Client: Which surface does this antibody Fv cover on its target, an ACT domain-containing protein from a Gammaproteobacteria bacterium?

Consultant: It covers parts of two helices, one of them acidic, and the loop that follows the other. Every structure and outcome here comes from computational prediction, and none has been confirmed by experiment.

Client: The target sequence is: MVRYLIRLQDLPGTLSDITEAIGDAGGNIVEVSHQRMFSNLSVKDAGLYLTVKTRGASQSQDILQRLMGLSYETTLLQG

The starting design is: VH: QVQLQESGPGLVEPSGTLSLTCAVSGGSVTSSAAWTWVRQTPGTGLEWIGEIKSSGSTNYNPSLKSRVTISVDKSKNQFSLKLSSVIAADTAAYYCARGNSKGSLLKYWGQGTLVTVSS VL: DIQMTQSPSSLSASVGDRVSITCRASQNILLFLNWYQQKPGKAPKLLINAATNLLSGVPSRVSGSGSGTDFTLTISSLQSEDFATYYCQQYYRNPKTFGQGTKVEIK

Folding the sequences together gives this model.
């Protein structure tokens, strides 16, 4: 399993894009965790943590590239 | 699956207003998406007109910005394009499309509708 | 605005040929480039997102490469359904802009 952190500005609208992209790559989302992060007084940041079952590192990288290609700031987390 | 269908007058007089509607079926116009208009002429090719996001935020092509309005009608599950003060160069095939929430790709397109600006 | 220039404007090819279409951006767009295919009377169809990401249902003979300012779409063995016009499109910054198109015709 691998985890992704996606930094969001528009949480309600983003999840459907993300689930479609992961599904298109053949991944299976196991867990979704949403956390708010405050970085300055003017803008609220949020983080979406996704735990995804993948067949291996190649699929994990393909998912990362697809999420970044949709213009989401995405980090593949090291465990 | 999401389907899109353009409708509106195929002929508009110079200086008038081009007005098109895109009907959304198999999904909701309130879904997170960039609801987009694109036009095409043989001479200028494909041109991105603009988008409206589910938040109500709009982005318009600066070349058209003073003349363009894109809006959503939630009750009819539609979004629309108005282009004012039309000229012959606005003659084109007009497409509606649904992009992902960031507007980074356009996966679903209408069939297109030809609008002619002619006296 | 970011200008997208395709080369060539048209090409003639036969079934089984390998063809490549290039797209050049007027400034660095990182990887934020899409490729669309369009057949007469039809809407554009998205083939590739982010320079290299093949959309579901697109045959594996279609591929994309490049980053920065120079991008290439390659069809490794043309089929009859590949005769169409191809457009690149950047989405690094608004307004989104398209290349002028490359028409791939039967020889």
């Amino acid at each position: 399993m691998v985890r992704y952190l996606i930094r969001l500005q528009d949480l309600p609208g983003t999840l459907s894009d993300i689930t479609e992209a992961i599904g298109d790559a053949g991944g299976n989302i196991v867990e979704v965790s949403h956390q708010r992060m405050f970085s300055n007084l003017s803008v609220k940041d949020a983080g979406l943590y996704l735990t995804v079952k993948t067949r291996g590192a190649s699929q994990s990288q393909d998912i990362l590239q697809r999420l970044m290609g949709l213009s989401y700031e995405t980090t593949l987390l090291q465990g | 699956q999401v389907q899109l269908q353009e409708s509106g007058p195929g002929l508009v007089e110079p200086s008038g207003t081009l007005s098109l509607t895109c009907a959304v079926s198999g999904g909701s116009v309130t879904s997170s998406a960039a609801w987009t208009w694109v036009r095409q002429t043989p001479g200028t090719g494909l041109e991105w007109i603009g988008e409206i996001k589910s938040s109500g935020s709009t982005n318009y092509n600066p070349s058209l910005k003073s003349r363009v309005t894109i809006s959503v009608d939630k009750s009819k599950n539609q979004f629309s394009l108005k282009l004012s003060s039309v000229i012959a160069a606005d003659t084109a095939a007009y497409y509606c499309a649904r992009g992902n929430s960031k507007g980074s790709l356009l996966k679903y397109w209408g069939q297109g509708t030809l609008v002619t600006v002619s006296s | 605005d970011i200008q997208m220039t395709q080369s060539p404007s048209s090409l003639s090819a036969s079934v089984g040929d390998r063809v490549s279409i290039t797209c050049r951006a007027s400034q660095n767009i990182l990887l934020f480039l899409n490729w669309y295919q369009q057949k007469p009377g039809k809407a554009p169809k998205l083939l590739i997102n982010a320079a290299t990401n093949l959309l579901s249902g697109v045959p594996s003979r279609v591929s994309g490469s490049g980053s920065g300012t120079d991008f290439t779409l390659t069809i490794s063995s043309l089929q009859s359904e590949d005769f169409a016009t191809y457009y690149c499109q950047q989405y690094y910054r608004n307004p989104k802009t398209f290349g002028q198109g490359t028409k791939v015709e039967i020889k």

How do they meet?

Consultant: I number each chain sequentially, with H: for heavy, L: for light and no prefix for the target. CDR-H3 reaches D17 and E20 on the acidic helix, L70 at the end of the other helix, and S71 and Y72 in the loop. The light chain hydrogen-bonds to R66 and G69.

Client: What does L:Y91K do in CDR-L3?

Consultant: It is predicted to be severely damaging. The tyrosine hydrogen-bonds to the backbone of G69, whereas the lysine variant has no reliable docked structure. A flexible, charged chain is probably a poor substitute for a ring at this uncharged spot.

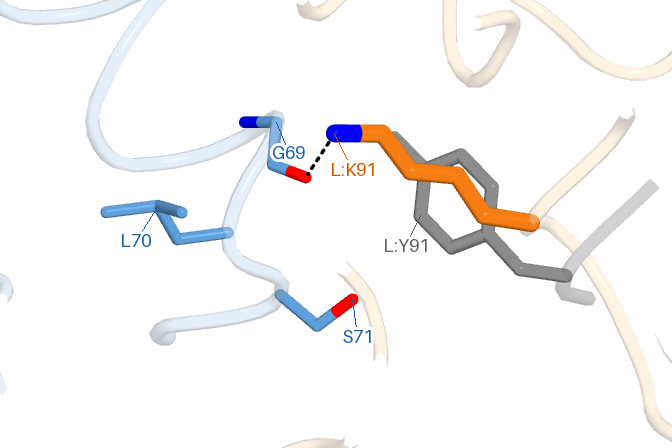
L:Y91K near target G69, L70 and S71, with the old side chain in gray, the new one in orange and target residues in blue. Throughout, dashed lines are the polar contacts of just the one model drawn; the discussion ignores those that don't recur across predictions.

Client: And H:N100W + H:S104V in CDR-H3?

Consultant: That pair is also predicted to be very damaging. Both original residues hydrogen-bond to the L70 backbone, and H:S104 rests against L70 too. The variant cannot be placed with confidence. Tryptophan adds much bulk and valine has no hydroxyl, so either could disrupt this polar grip.

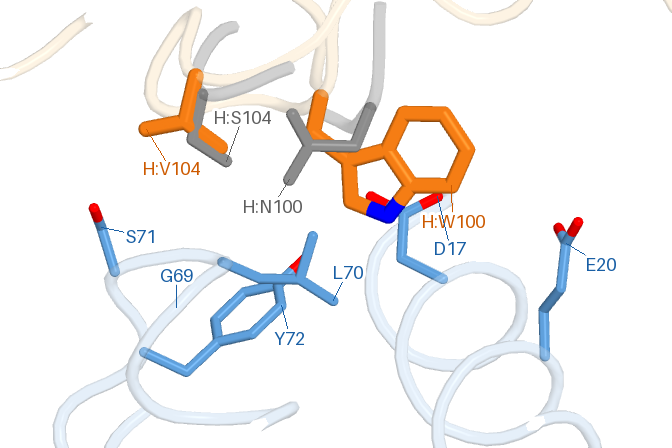
H:N100W + H:S104V with target D17, E20, G69, L70, S71 and Y72.

Client: How does L:L54I fare in CDR-L2?

Consultant: It is predicted to be tolerated, with no real change, so the starting design stays. Leucine and isoleucine both hydrogen-bond to R66 through their own backbone, which plausibly makes the side chain's shape unimportant.

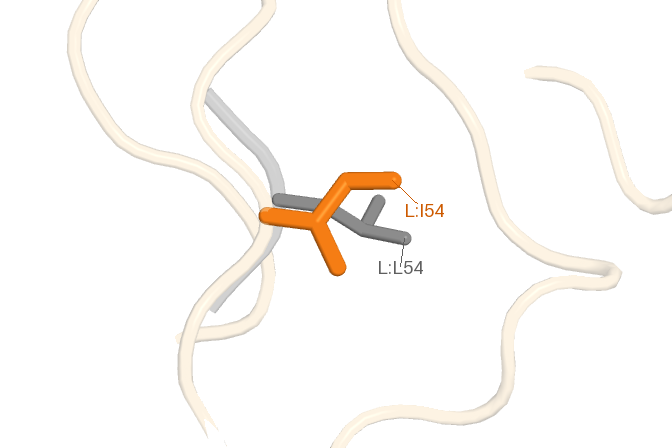
L:L54I, with no target residue close enough to be drawn.

Client: What about L:L54Y + L:Y91F?

Consultant: The pair is predicted to be tolerated, about level with the start, and is not kept. L:Y54 only grazes R66, without the backbone hydrogen bond. L:F91 trades its hydrogen bond to G69 for packing there, and framework residue L:N49 also settles against G69. Given the lysine result, the ring at L:91 seems to matter more than its hydroxyl.

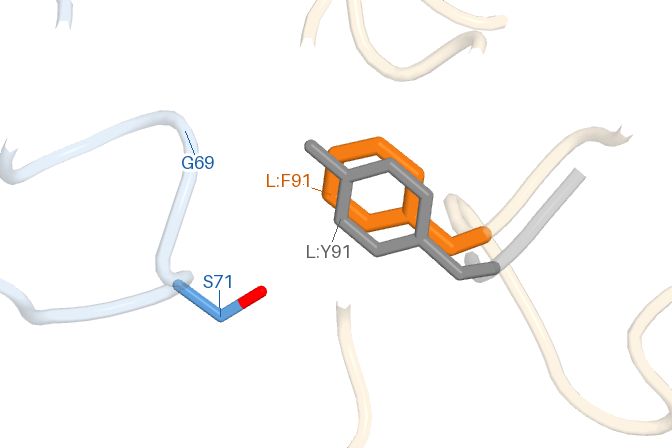
L:Y91F beside target G69 and S71.

Client: How about H:S104M + L:N53D?

Consultant: Together they are predicted to be highly damaging, and no dependable pose emerges. Methionine gives up the hydroxyl with which H:S104 can bond to the L70 backbone, while aspartate adds charge where L:N53, in CDR-L2, brushes Q65 and R66. Both failing pairs at H:104 remove the serine, which is suggestive, but neither isolates it.

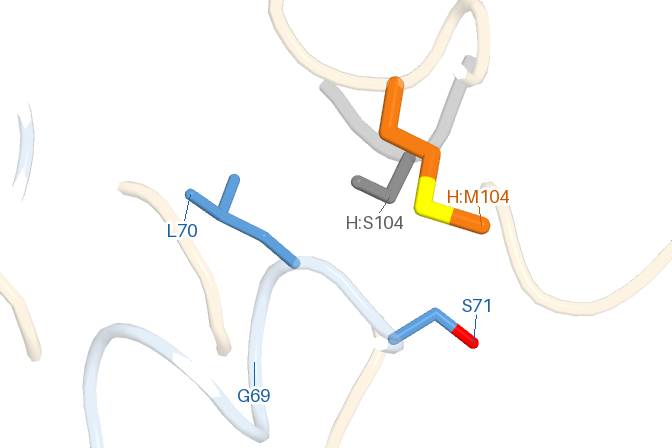
H:S104M beside target G69, L70 and S71.

Client: What happens with H:K102L?

Consultant: The mutation is predicted to be strongly damaging. This CDR-H3 lysine lies against S71 and Y72, and with leucine the docking becomes uncertain. The site may need lysine's reach or its charged tip, although no salt bridge appears to explain so large a loss.

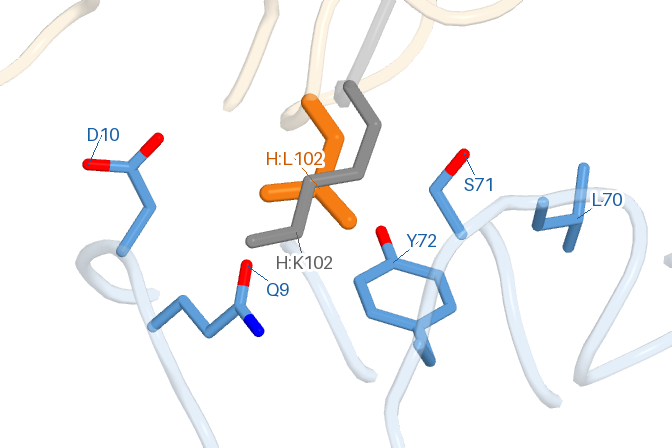
H:K102L with target Q9, D10, L70, S71 and Y72.

Client: And H:K107F + L:L54I?

Consultant: This variant is predicted to be badly damaging. H:K107 in CDR-H3 forms a salt bridge with E20, which phenylalanine cannot make, and the variant has no trustworthy pose. Since L:L54I alone is neutral and keeps the R66 bond, losing the lysine is the likely cause.

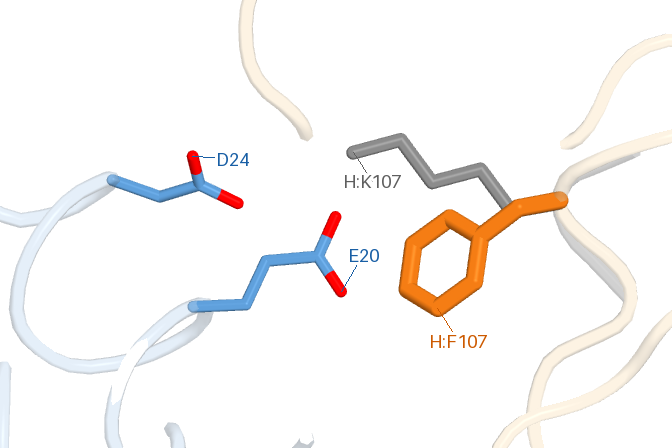
H:K107F near target E20 and D24, with the variant laid onto the earlier design's pose.

Client: What comes of H:S32G + L:S56V?

Consultant: The pair is predicted to be advantageous and becomes the best design so far. In CDR-H1, the serine skims D10 and G13, while glycine skims P12 and G13. In CDR-L2, L:S56 has no steady contact, but valine leans against D24. H:N100 also gains a hydrogen bond to D17, and H:S101 now presses against G13. Glycine may let the heavy chain settle closer while valine extends the interface, but the credit cannot be divided from this variant.

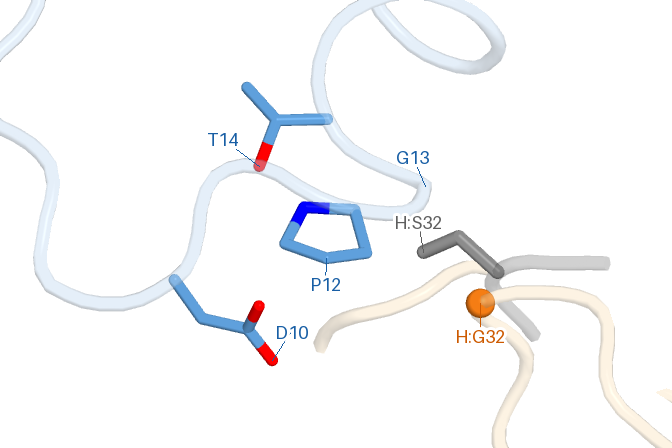
H:S32G with target D10, P12, G13 and T14.

Client: What does H:K102L do on this new background?

Consultant: Again it is predicted to be severely damaging. The lysine still lies along S71 and Y72, and the leucine variant again lacks a credible pose. The gains elsewhere apparently cannot make up for losing it.

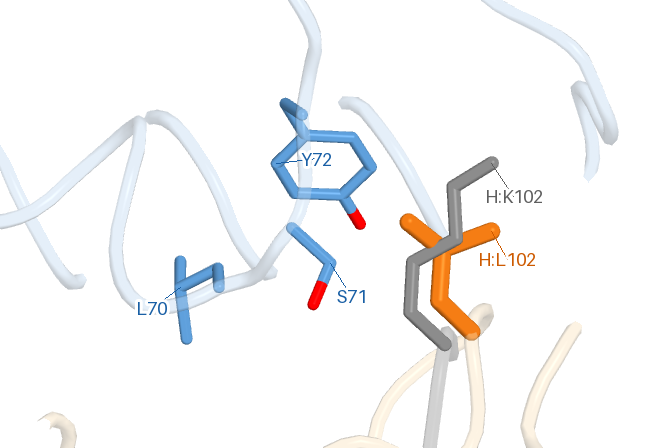
H:K102L beside target L70, S71 and Y72.

Client: And H:G32S + H:Y108F?

Consultant: That combination is predicted to be damaging. The restored serine hydrogen-bonds to D10, replacing glycine's light touch on P12 and G13. In CDR-H3, H:Y108 just reaches E20, while phenylalanine has no lasting contact. Either mutation could be responsible, and the extra hydrogen bond does not deliver a net gain.

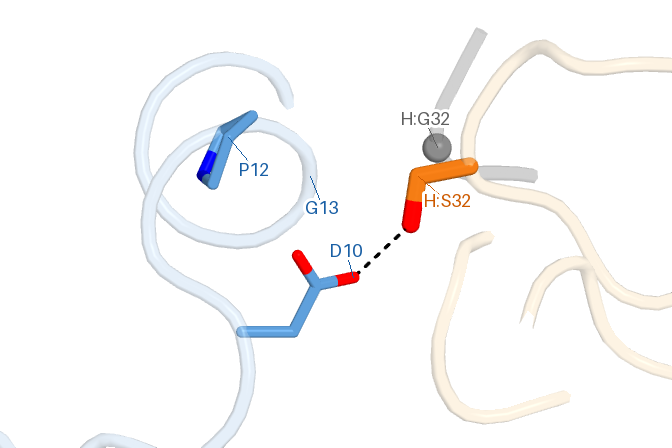
H:G32S with target D10, P12 and G13.

Client: How does H:S101A turn out?

Consultant: It is predicted to be advantageous, and it joins the best design so far. Alanine keeps this CDR-H3 position's packing against G13 and its backbone hydrogen bond to D17, but gives up the hydroxyl's bonds to D17 and Y72. The contacts alone do not explain the gain. Perhaps those bonds fail to repay the cost of taking a hydroxyl out of water, and a methyl fits more easily.

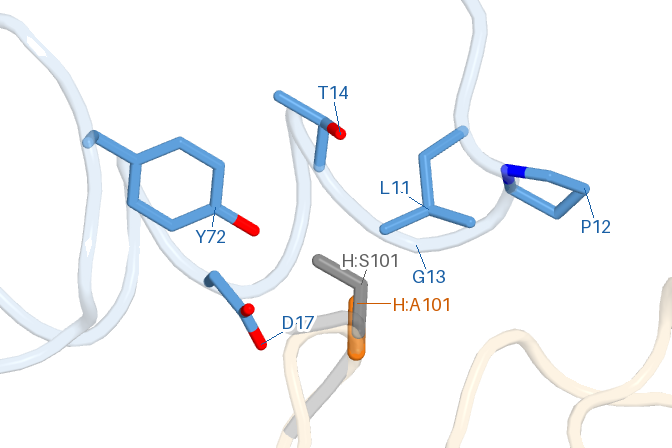
H:S101A among target L11, P12, G13, T14, D17 and Y72.

Client: What about H:L105F, in the same loop?

Consultant: It is predicted to be very damaging. Phenylalanine sits against L70 as leucine does, but H:N100 loses its hydrogen bond and packing with L70, and H:S104 loses its packing there. New contacts, a bond from H:K102 to the S71 backbone and L:A50 against G69, do not compensate. The larger ring probably pushes its neighbours off L70.

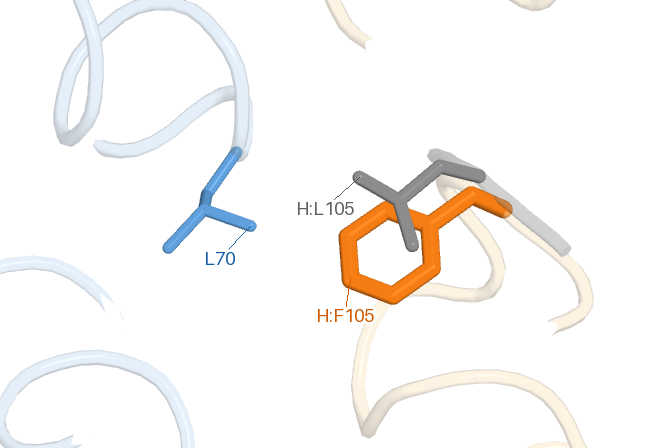
H:L105F beside target L70.

Client: And H:N100F + H:A101H?

Consultant: These are predicted to be heavily damaging together. H:N100 bridges D17 and the L70 backbone by hydrogen bonds, and H:A101 fits against G13 with its backbone bonded to D17. With rings at both positions, no convincing complex forms in the prediction. Crowding is plausible, as is the loss of the asparagine's amide.

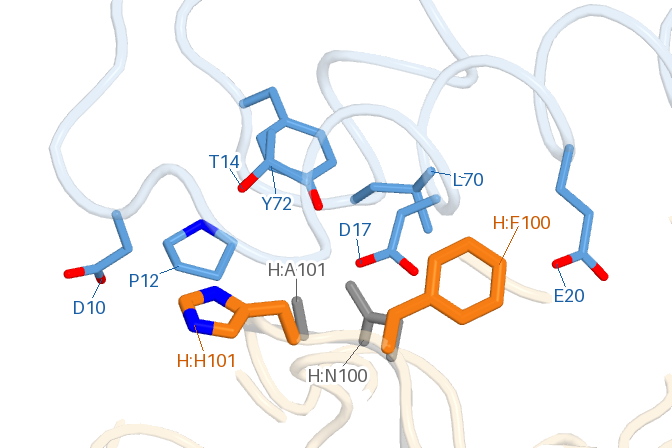
H:N100F + H:A101H with target D10, P12, T14, D17, E20, L70 and Y72.

Client: What is the result for L:A50Y + L:L54E in CDR-L2?

Consultant: The pair is predicted to be advantageous, and both mutations carry into the best design so far. Alanine hardly reaches G69, whereas tyrosine lies across M68 and G69. Glycine's lack of a side chain leaves a surface that a flat ring can cover. L:E54 keeps the backbone hydrogen bond to R66, with no salt bridge apparent. The visible gain is the tyrosine's, although the pair does not prove that it causes the improvement.

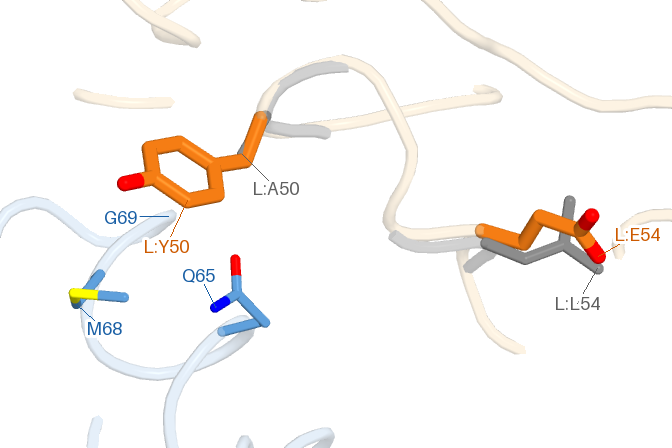
L:A50Y + L:L54E with target Q65, M68 and G69.

Client: What about H:G32S + H:L105F?

Consultant: The variant is predicted to be strongly damaging. H:S32 bonds to D10 and contacts G13, and H:F105 still meets L70. However, H:N100 loses its hold on D17, and H:A101 comes away from G13. Phenylalanine is harmful alone on an earlier background, so it may account for much of this, leaving the serine's share unclear.

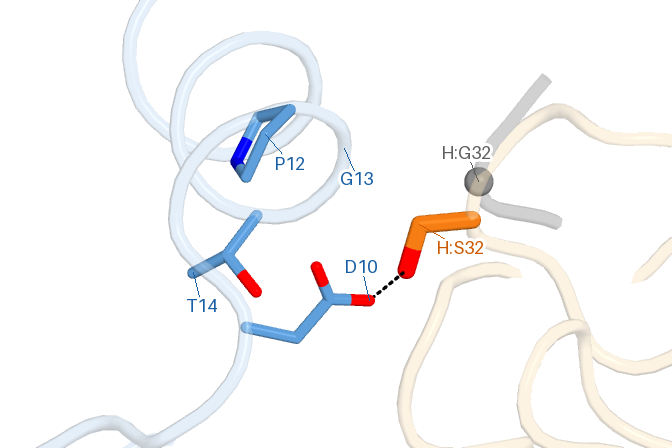
H:G32S near target D10, P12, G13 and T14.

Client: How does L:Y50I compare?

Consultant: It is predicted to be highly damaging. The tyrosine covers M68 and G69, and with isoleucine the binder has no well-defined placement. Earlier designs dock with alanine here, so lost contact is unlikely to be the whole reason. Isoleucine branches close to the backbone and may fit badly where a methyl or a flat ring is accommodated.

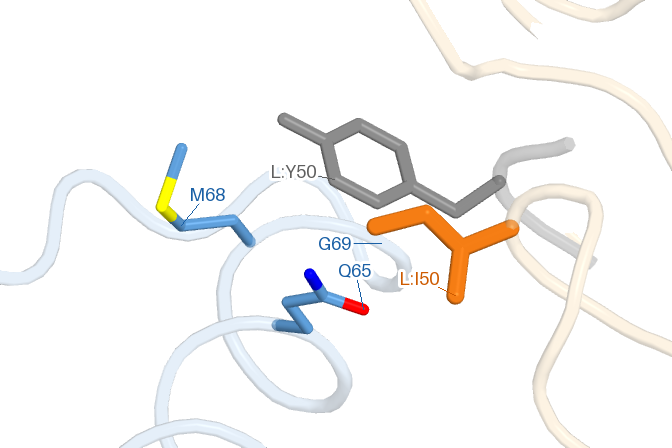
L:Y50I with target Q65, M68 and G69.

Client: And H:G32Q?

Consultant: This mutation is predicted to be damaging. Glutamine makes fuller contact with P12 and G13 than glycine does, yet the design fares worse. Along with the serine variants, that suggests the position benefits from having no side chain, or from glycine's backbone freedom.

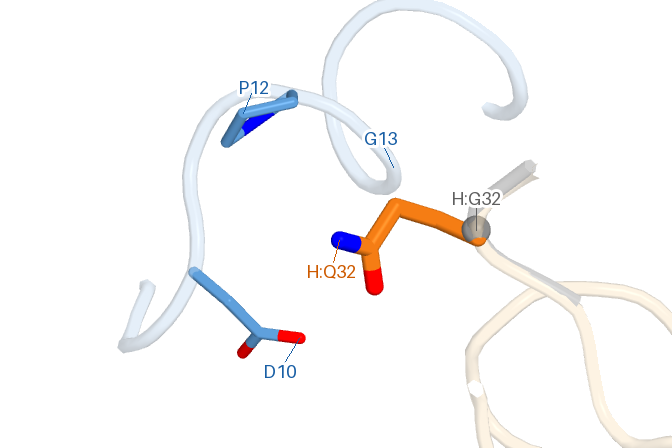
H:G32Q beside target D10, P12 and G13.

Client: What does H:N100T + L:Y50A give?

Consultant: It is predicted to be damaging. Threonine still touches D17, but loses asparagine's hydrogen bond to it and all contact with L70. Alanine gives up M68 and only brushes G69. H:A101 shifts from G13 to T14, and L:N49 loses its packing against G69. Threonine is probably too short to bridge the helices, but both mutations remove contacts, so neither takes the blame alone.

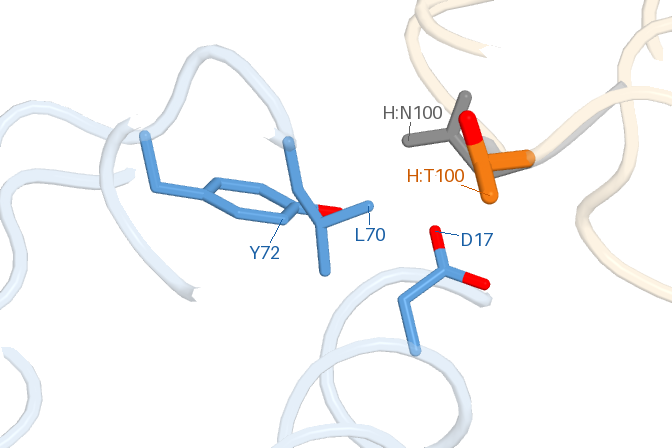
H:N100T with target D17, L70 and Y72.

Client: Which design is best overall?

Consultant: It carries H:S32G + H:S101A + L:A50Y + L:L54E + L:S56V. It is predicted to be far better than the start, with a confidently modelled interface.

Its sequence is: VH: QVQLQESGPGLVEPSGTLSLTCAVSGGSVTSGAAWTWVRQTPGTGLEWIGEIKSSGSTNYNPSLKSRVTISVDKSKNQFSLKLSSVIAADTAAYYCARGNAKGSLLKYWGQGTLVTVSS VL: DIQMTQSPSSLSASVGDRVSITCRASQNILLFLNWYQQKPGKAPKLLINYATNELVGVPSRVSGSGSGTDFTLTISSLQSEDFATYYCQQYYRNPKTFGQGTKVEIK

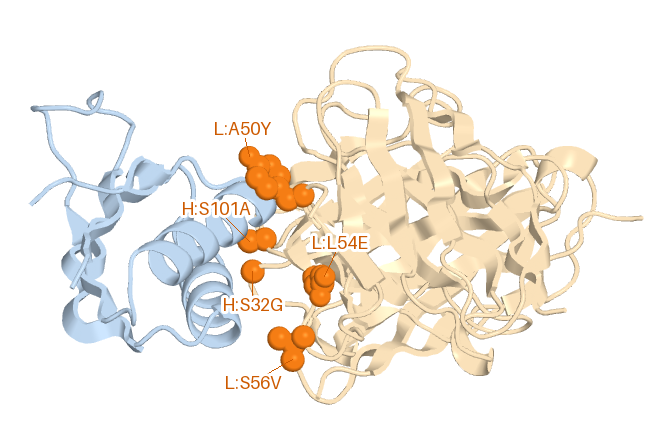
The whole final complex, with the target in pale blue, the binder in pale orange and the side chains that differ from the start as orange spheres.

Client: So what does this target want from a binder?

Consultant: The predictions favor a close CDR-H3 fit around L70 and D17. That means asparagine at H:100 to bridge them, serine at H:104 to hydrogen-bond to the L70 backbone and S71, and leucine at H:105 against L70. The evidence for H:100 and H:104 comes only from paired mutations. Lysine is favored at H:102 along S71 and Y72, and at H:107 opposite E20. Near G13, they favor the smallest residues, glycine at H:32 and alanine at H:101.

On the light chain, they favor aromatic rings at L:50 and L:91 around G69, which L:N49 also contacts. L:N53 lies against Q65 and R66, and valine at L:56 reaches D24, though its benefit is not isolated. L:54 meets R66 through its backbone and accepts varied side chains.

The predictions argue against bulky rings in the core of CDR-H3, hydrophobic replacements for either lysine, isoleucine at L:50 and lysine at L:91. They also warn against judging a mutation by its added contacts, since this surface appears to reward fit more than an extra hydrogen bond.